Scientist: The target is a bacterial BMC domain protein, with this sequence: MNEALGMIETKGLVGSIEAADAMVKAANVTLVGKEHVGGGLVTVLVRGDVGAVKAATDAGAAAAQRVGELLSVHVIPRPHTEVETILPKNK

The starting nanobody, numbered sequentially along its chain, is: QLQLVESGGGLVQAGGSMRLSCAASGSVSDYIDGWHRQAPGKQRELVAAIDDEDAYYDDSVKGRFTISRDNTKNTVYLQMNSLKVEDTAVYYCARLGIGPDSRRYWGQGTQVTVSS

Predicted complex (target, then binder):
Amino acid sequence: MNEALGMIETKGLVGSIEAADAMVKAANVTLVGKEHVGGGLVTVLVRGDVGAVKAATDAGAAAAQRVGELLSVHVIPRPHTEVETILPKNK
Amino acid sequence: QLQLVESGGGLVQAGGSMRLSCAASGSVSDYIDGWHRQAPGKQRELVAAIDDEDAYYDDSVKGRFTISRDNTKNTVYLQMNSLKVEDTAVYYCARLGIGPDSRRYWGQGTQVTVSS
Repeated sequence: MNEALGMIETKGLVGSIEAADAMVKAANVTLVGKEHVGGGLVTVLVRGDVGAVKAATDAGAAAAQRVGELLSVHVIPRPHTEVETILPKNK
Repeated sequence: QLQLVESGGGLVQAGGSMRLSCAASGSVSDYIDGWHRQAPGKQRELVAAIDDEDAYYDDSVKGRFTISRDNTKNTVYLQMNSLKVEDTAVYYCARLGIGPDSRRYWGQGTQVTVSS
């Protein structure tokens, strides 16, 4: 079973940077990717245990709202193994 | 261990140019780089940011400042042209790592002083 997955989508890099920073400071999570999607939107992704991911995404959402436009927040507590194949790859 | 070291700051007359550099040490895979500044008595503000797909500039510097990076030298630059007294601040580089090294790292800052 894979770790929980948290996602925050913002308009532009400003919100994504501040959300990502707040997430990793708030809980024991790892940033596993960032994705530029159409329309100037950026999604940042974290992984960790469910409680850590929920705490991180709460903090990240608050940070994103203070500096920019927060579009969405999602937590997948038990992502299926197939989700791993569509995530951004890091080295 | 990732370390960031700024250089290139100093005193410059209004209308002048200055280039800041931020050398990163250590191994990194994916990251978002930025330059922030903090004038006395003010909050630190993001001036410019860059990743492998896009660059952002604050409205106050758009057209005058250019962020760039050289991945072969692991160095981020801020070219500052047409400097104004209002650009006086301590400039900090920052790097947000993605992957196993997911933290935001800050340099110690470099003073930029623009005189009229």

All structures and binding effects discussed here are computed predictions rather than experimental measurements.

What does Arg104Tyr, in the binder's CDR3, do?

Colleague: It is predicted to diminish binding sharply. Arg104 forms salt bridges with the target's Glu18 and Asp21, whereas the mutant has no reliably modelled position on the target. Tyrosine is uncharged, so it probably cannot satisfy this acidic patch. The starting design remains our template, the best so far and the one we edit.

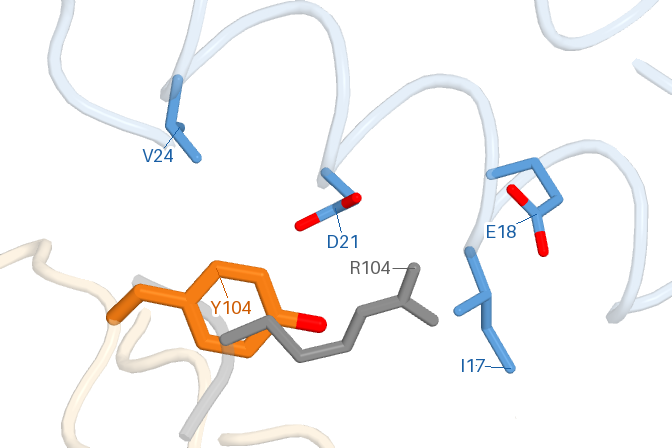
Arg104Tyr, with the old side chain in gray, the new one in orange, and target residues Ile17, Glu18, Asp21 and Val24 in blue. Dashes in these pictures mark polar contacts in a single prediction; only those that persist from model to model count as bonds in the text.

Scientist: What about Pro100Ser, in the same loop?

Colleague: That edit is predicted to be harmless. Pro100 only grazes the target's Thr30, and serine makes no lasting contact, so there seems to be little to lose. The template keeps proline.

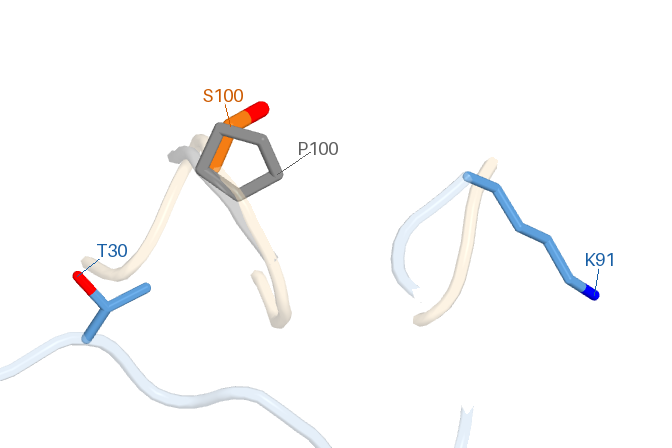
Pro100Ser, with target residues Thr30 and Lys91.

Scientist: And Gly99Ser, next door?

Colleague: Affinity is expected to stay about the same. Both residues form a backbone-to-backbone hydrogen bond with the target's Leu31, which needs no side chain. Serine also touches the target's Val32 and hydrogen-bonds to its Asn90, but these additions bring no evident benefit, and glycine stays.

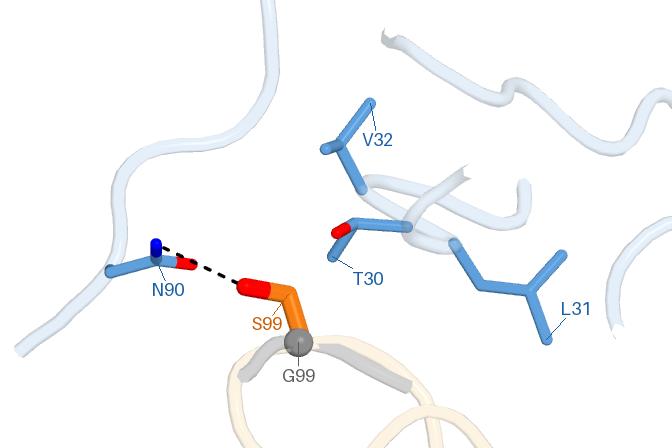
Gly99Ser, with target residues Thr30, Leu31, Val32 and Asn90.

Scientist: How does Asp51Glu fare in CDR2?

Colleague: It is expected to reduce affinity greatly. Asp51 lies against the target's Leu13, forms a salt bridge with its Lys34 and hydrogen-bonds to its His36. With glutamate, no convincing complex emerges. The charge is unchanged, so the likely problem is the extra methylene, which would push the carboxylate out of place.

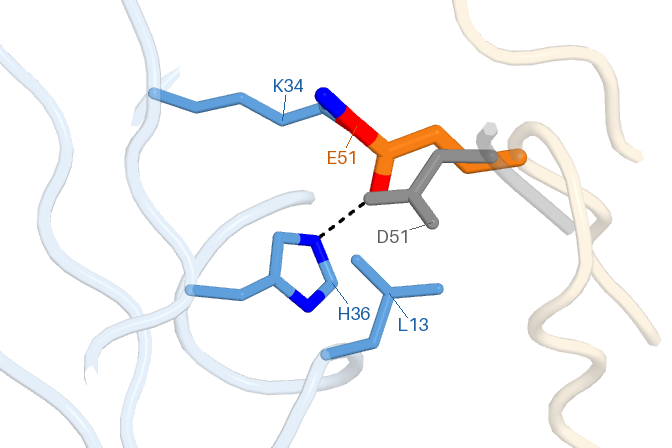
Asp51Glu, with target residues Leu13, Lys34 and His36.

Scientist: Suppose a mutant combines Glu53Gly in CDR2 with Ser102Tyr in CDR3.

Colleague: The pair is predicted to be very harmful. In the template, Glu53 rests on the target's His36, while Ser102 sits against its Leu31 and hydrogen-bonds to that residue's backbone. The mutant's placement is uncertain. Glycine gives up a side chain and tyrosine may crowd the target's strand, but this mutant cannot separate the two effects.

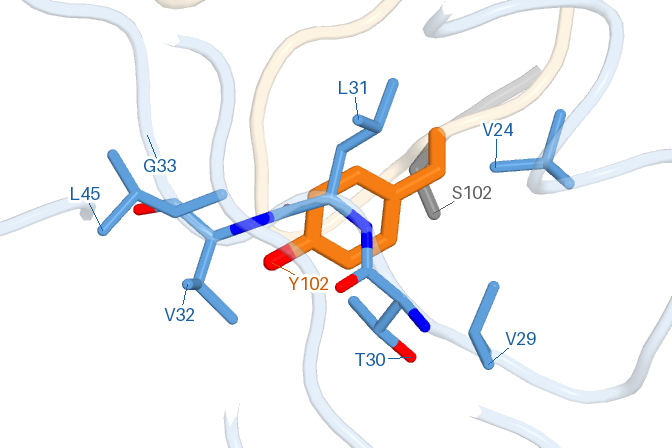
Ser102Tyr laid onto the template's pose, with target residues including Val24, Thr30, Leu31 and Val32.

Scientist: What happens with Asp54Ser in CDR2?

Colleague: Predicted binding hardly moves. Aspartate and serine both just brush the target's Leu13 and His36, which suggests that the negative charge here matters little. The template stays as it is.

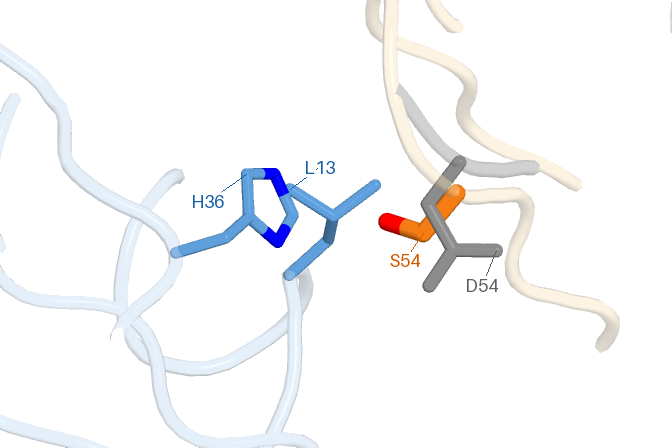
Asp54Ser, with target residues Leu13 and His36.

Scientist: And Leu96Ser, near the start of CDR3?

Colleague: A large loss of affinity is expected. Leu96 makes a hydrophobic contact with the target's Leu31, and the serine mutant finds no well-defined binding arrangement. A small polar side chain probably leaves that nonpolar surface poorly covered.

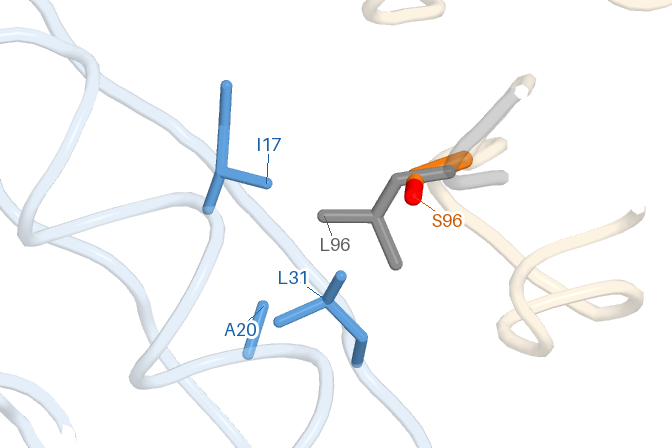
Leu96Ser, with target residues Ile17, Ala20 and Leu31.

Scientist: What does Ser29Thr do in CDR1?

Colleague: It is predicted to be neutral. Ser29 touches the target's Lys91 and hydrogen-bonds to its backbone, while threonine holds no consistent contact. Lys91 ends the target chain, and such ends are often mobile, which may be why the bond seems dispensable. Serine is retained.

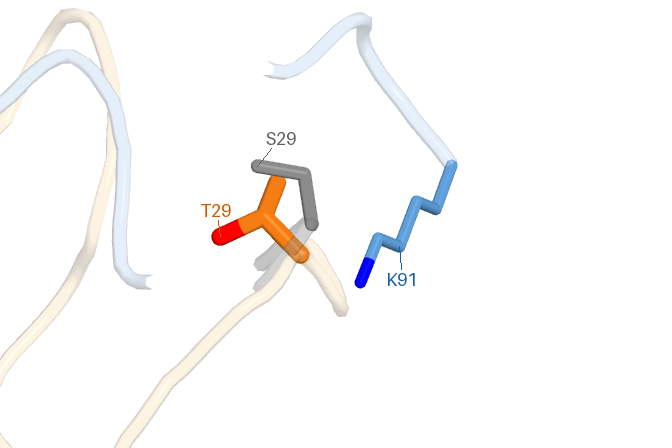
Ser29Thr, with target residue Lys91.

Scientist: How about Arg104Lys in CDR3?

Colleague: This is predicted to diminish binding severely. The template's salt bridges to the target's Glu18 and Asp21 give way to a complex that cannot be modelled with confidence. Positive charge alone is apparently insufficient. Arginine's longer reach and broad guanidinium group may be what lets it engage both acids.

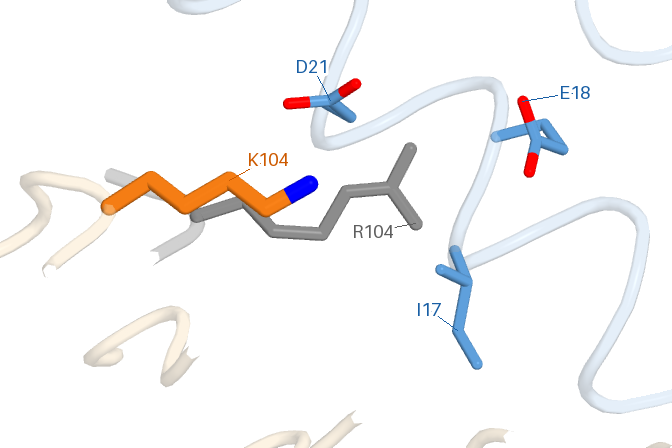
Arg104Lys, with target residues Ile17, Glu18 and Asp21.

Scientist: What comes of Asp54Ile in CDR2?

Colleague: It is expected to enhance affinity. Where aspartate only skims the target's Leu13 and His36, isoleucine settles against His36. Since serine also removes the charge and changes little, the gain probably comes from the added nonpolar contact. This mutant becomes the template.

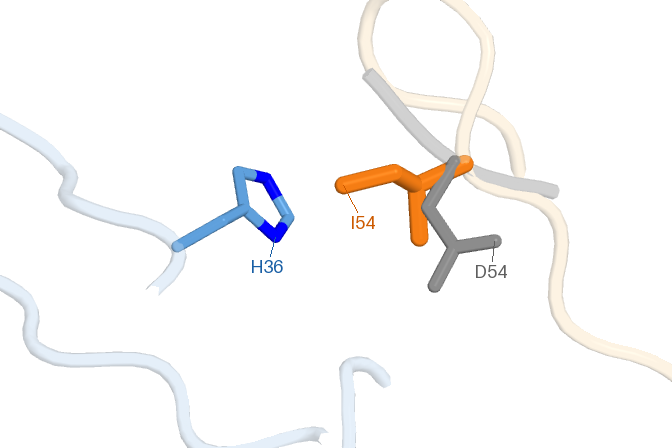
Asp54Ile, with target residue His36.

Scientist: And Tyr56Glu in CDR2 together with Gly97Val in CDR3?

Colleague: Together they are predicted to boost binding. Tyr56 lies on the target's Leu13 and Val14, whereas Glu56 meets its Gly12 and Leu13 and hydrogen-bonds to the Leu13 backbone. A target helix begins there, and exposed backbone amides at a helix start generally suit a carboxylate.

Binder position 97 has only a glancing contact with the target's Leu31 either way, but neighbouring Leu96 gains contacts with the target's Ile17 and Ala20. Valine might adjust the loop, though neither edit can be credited alone. Both enter the template.

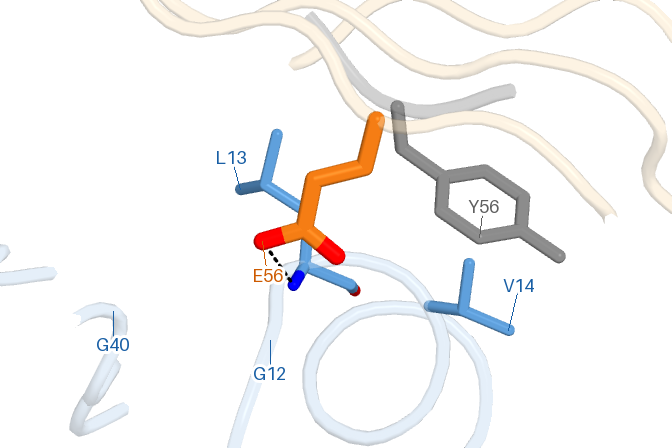
Tyr56Glu, with target residues Gly12, Leu13, Val14 and Gly40.

Scientist: What does Ser29Thr do on this template?

Colleague: No real change in affinity is expected. Either residue now scarcely reaches the target's Lys91. Elsewhere, the binder's Glu56 picks up a hydrogen bond to the backbone of the target's Val14, without apparent benefit. The edit is not carried forward.

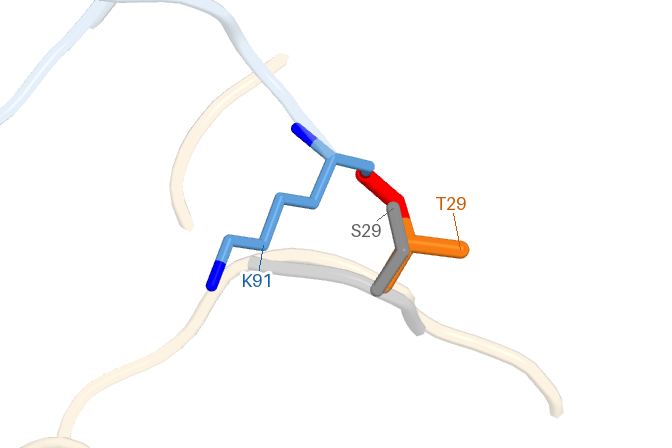
Ser29Thr, with target residue Lys91.

Scientist: How does Ser102Phe in CDR3 fare by itself?

Colleague: It is predicted to be highly harmful. Serine fits against the target's Leu31 and hydrogen-bonds to its backbone, while the mutant has no dependable bound structure. Phenylalanine lacks the hydroxyl and is much larger, so a lost bond, crowding or both could be responsible. Ser102Tyr may therefore have been enough to account for the loss in its double mutant.

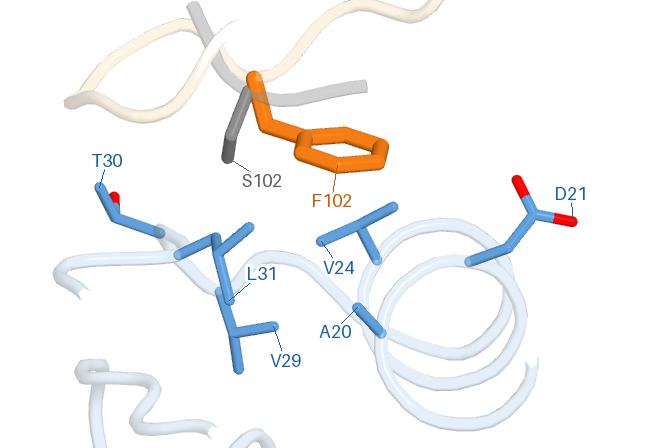
Ser102Phe, with target residues including Ala20, Val24, Thr30 and Leu31.

Scientist: And Arg104Lys on the current template?

Colleague: Affinity is expected to fall, though less drastically than before. Arginine pairs with the target's Glu18 and Asp21, despite lying near its positively charged Lys25. Lysine keeps the Asp21 salt bridge but loses Glu18, which supports the idea that spanning both acids matters. The edits adopted since may help hold the complex together, but arginine stays.

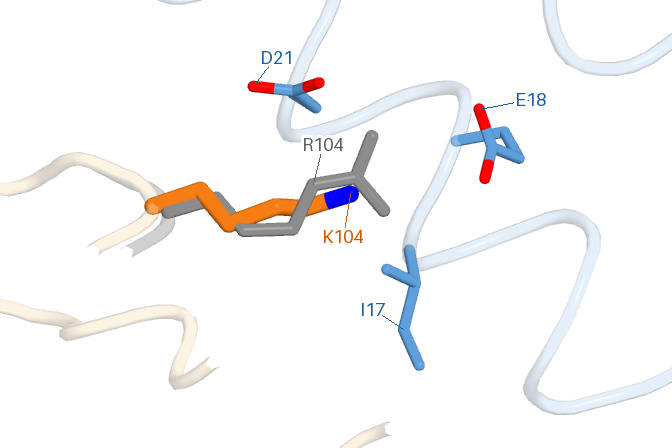
Arg104Lys, with target residues Ile17, Glu18 and Asp21.

Scientist: What about Gly99Leu in CDR3?

Colleague: That is predicted to diminish binding. Leucine touches the target's Asn90, but the backbone hydrogen bond to its Leu31 disappears, and the binder's Leu96 loses contact with Leu31 too. Serine preserves that bond and is tolerated, so the bulkier side chain probably shifts the loop off the strand. The template keeps glycine.

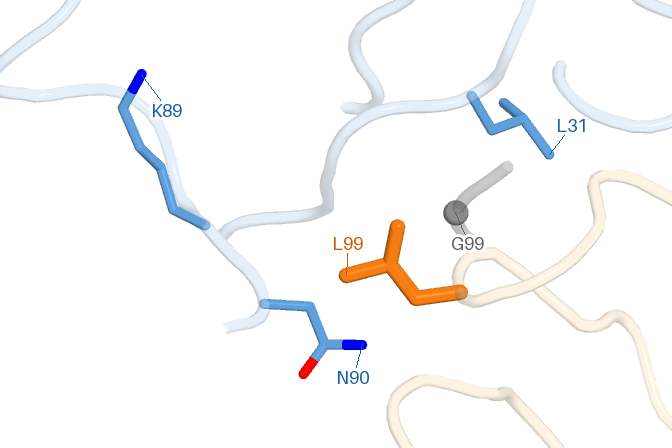
Gly99Leu, with target residues Leu31, Lys89 and Asn90.

Scientist: And Ile98Phe, one position earlier?

Colleague: This edit is predicted to be helpful. Isoleucine lies along the target strand at Leu31, Val32, Gly33 and Lys34, and phenylalanine keeps all of these but Val32. The contacts alone do not explain the gain, although a flat ring may fit well over Gly33, which has no side chain in the way. Phe98 joins the template.

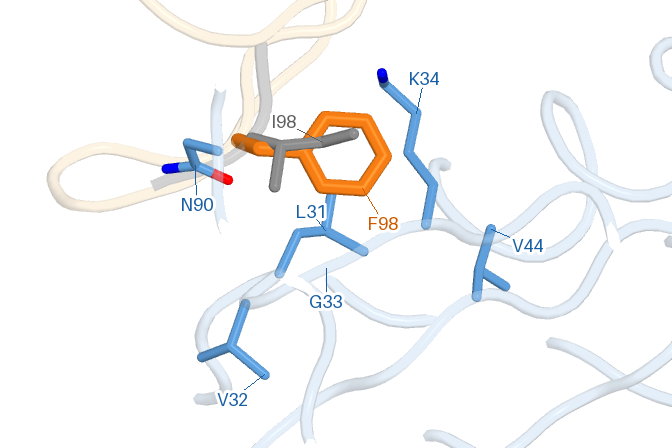
Ile98Phe, with target residues including Leu31, Val32, Gly33 and Lys34.

Scientist: What happens with Asp30Glu in CDR1 plus Ser102Ile in CDR3?

Colleague: They are expected to reduce affinity steeply. In the template, Asp30 forms a salt bridge with the target's Lys34, and Ser102 nestles against its Thr30 and Leu31, hydrogen-bonding to the Leu31 backbone. The mutant cannot be placed reliably. Losing the small hydroxyl side chain is a plausible cause, given Ser102Phe, but the longer acid at position 30 may contribute. Neither edit is kept.

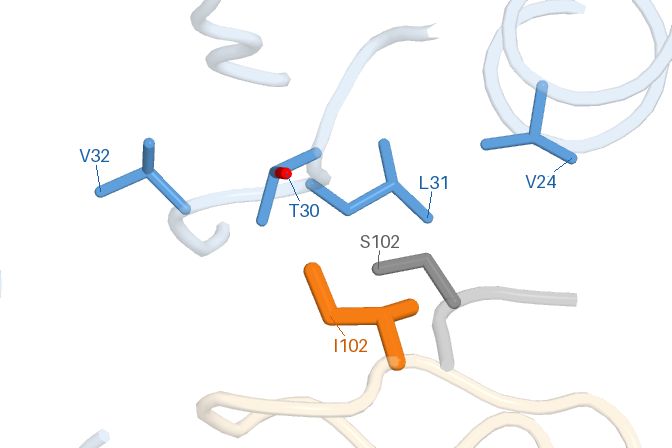
Ser102Ile, with target residues Val24, Thr30, Leu31 and Val32.

Scientist: Which design comes out best overall?

Colleague: The one carrying Asp54Ile, Tyr56Glu, Gly97Val and Ile98Phe. It is predicted to bind far better than the starting design, and its interface is modelled with confidence.

Its sequence is: QLQLVESGGGLVQAGGSMRLSCAASGSVSDYIDGWHRQAPGKQRELVAAIDDEIAEYDDSVKGRFTISRDNTKNTVYLQMNSLKVEDTAVYYCARLVFGPDSRRYWGQGTQVTVSS

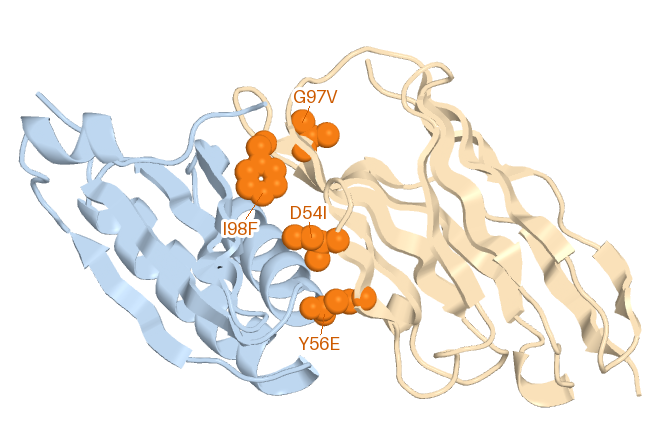
The final complex, with the target in pale blue, the binder in pale orange and the side chains that differ from the start as orange spheres.

Scientist: So what does this target want from a binder?

Colleague: The predictions favor nonpolar coverage of its helix and neighbouring strand, together with precisely sized polar groups. In CDR3, that means leucine at 96 against the target's Ile17, Ala20 and Leu31, and phenylalanine at 98 over its Leu31, Gly33 and Lys34. A small residue at 99 and serine at 102 supply hydrogen bonds to the target's Leu31 backbone, while arginine at 104 spans its Glu18 and Asp21.

In CDR2, they favor aspartate at 51 for the target's Lys34 and His36, and isoleucine at 54 against that same histidine. Glutamate at 56, bonding to the target's Leu13 backbone, is favored in combination with valine at 97. The binder's Asp30, Ile32, Leu46 and Ala49 also line the modelled interface, though no mutant isolates their contributions.

The edits at binder positions 29 and 100 make little predicted difference. What the predictions disfavor is bulk at 99 or 102, a small polar residue at 96, and replacing the arginine at 104. Even swaps that preserve charge, Asp51Glu and Arg104Lys, are expected to cost affinity, so reach and shape appear to matter alongside charge.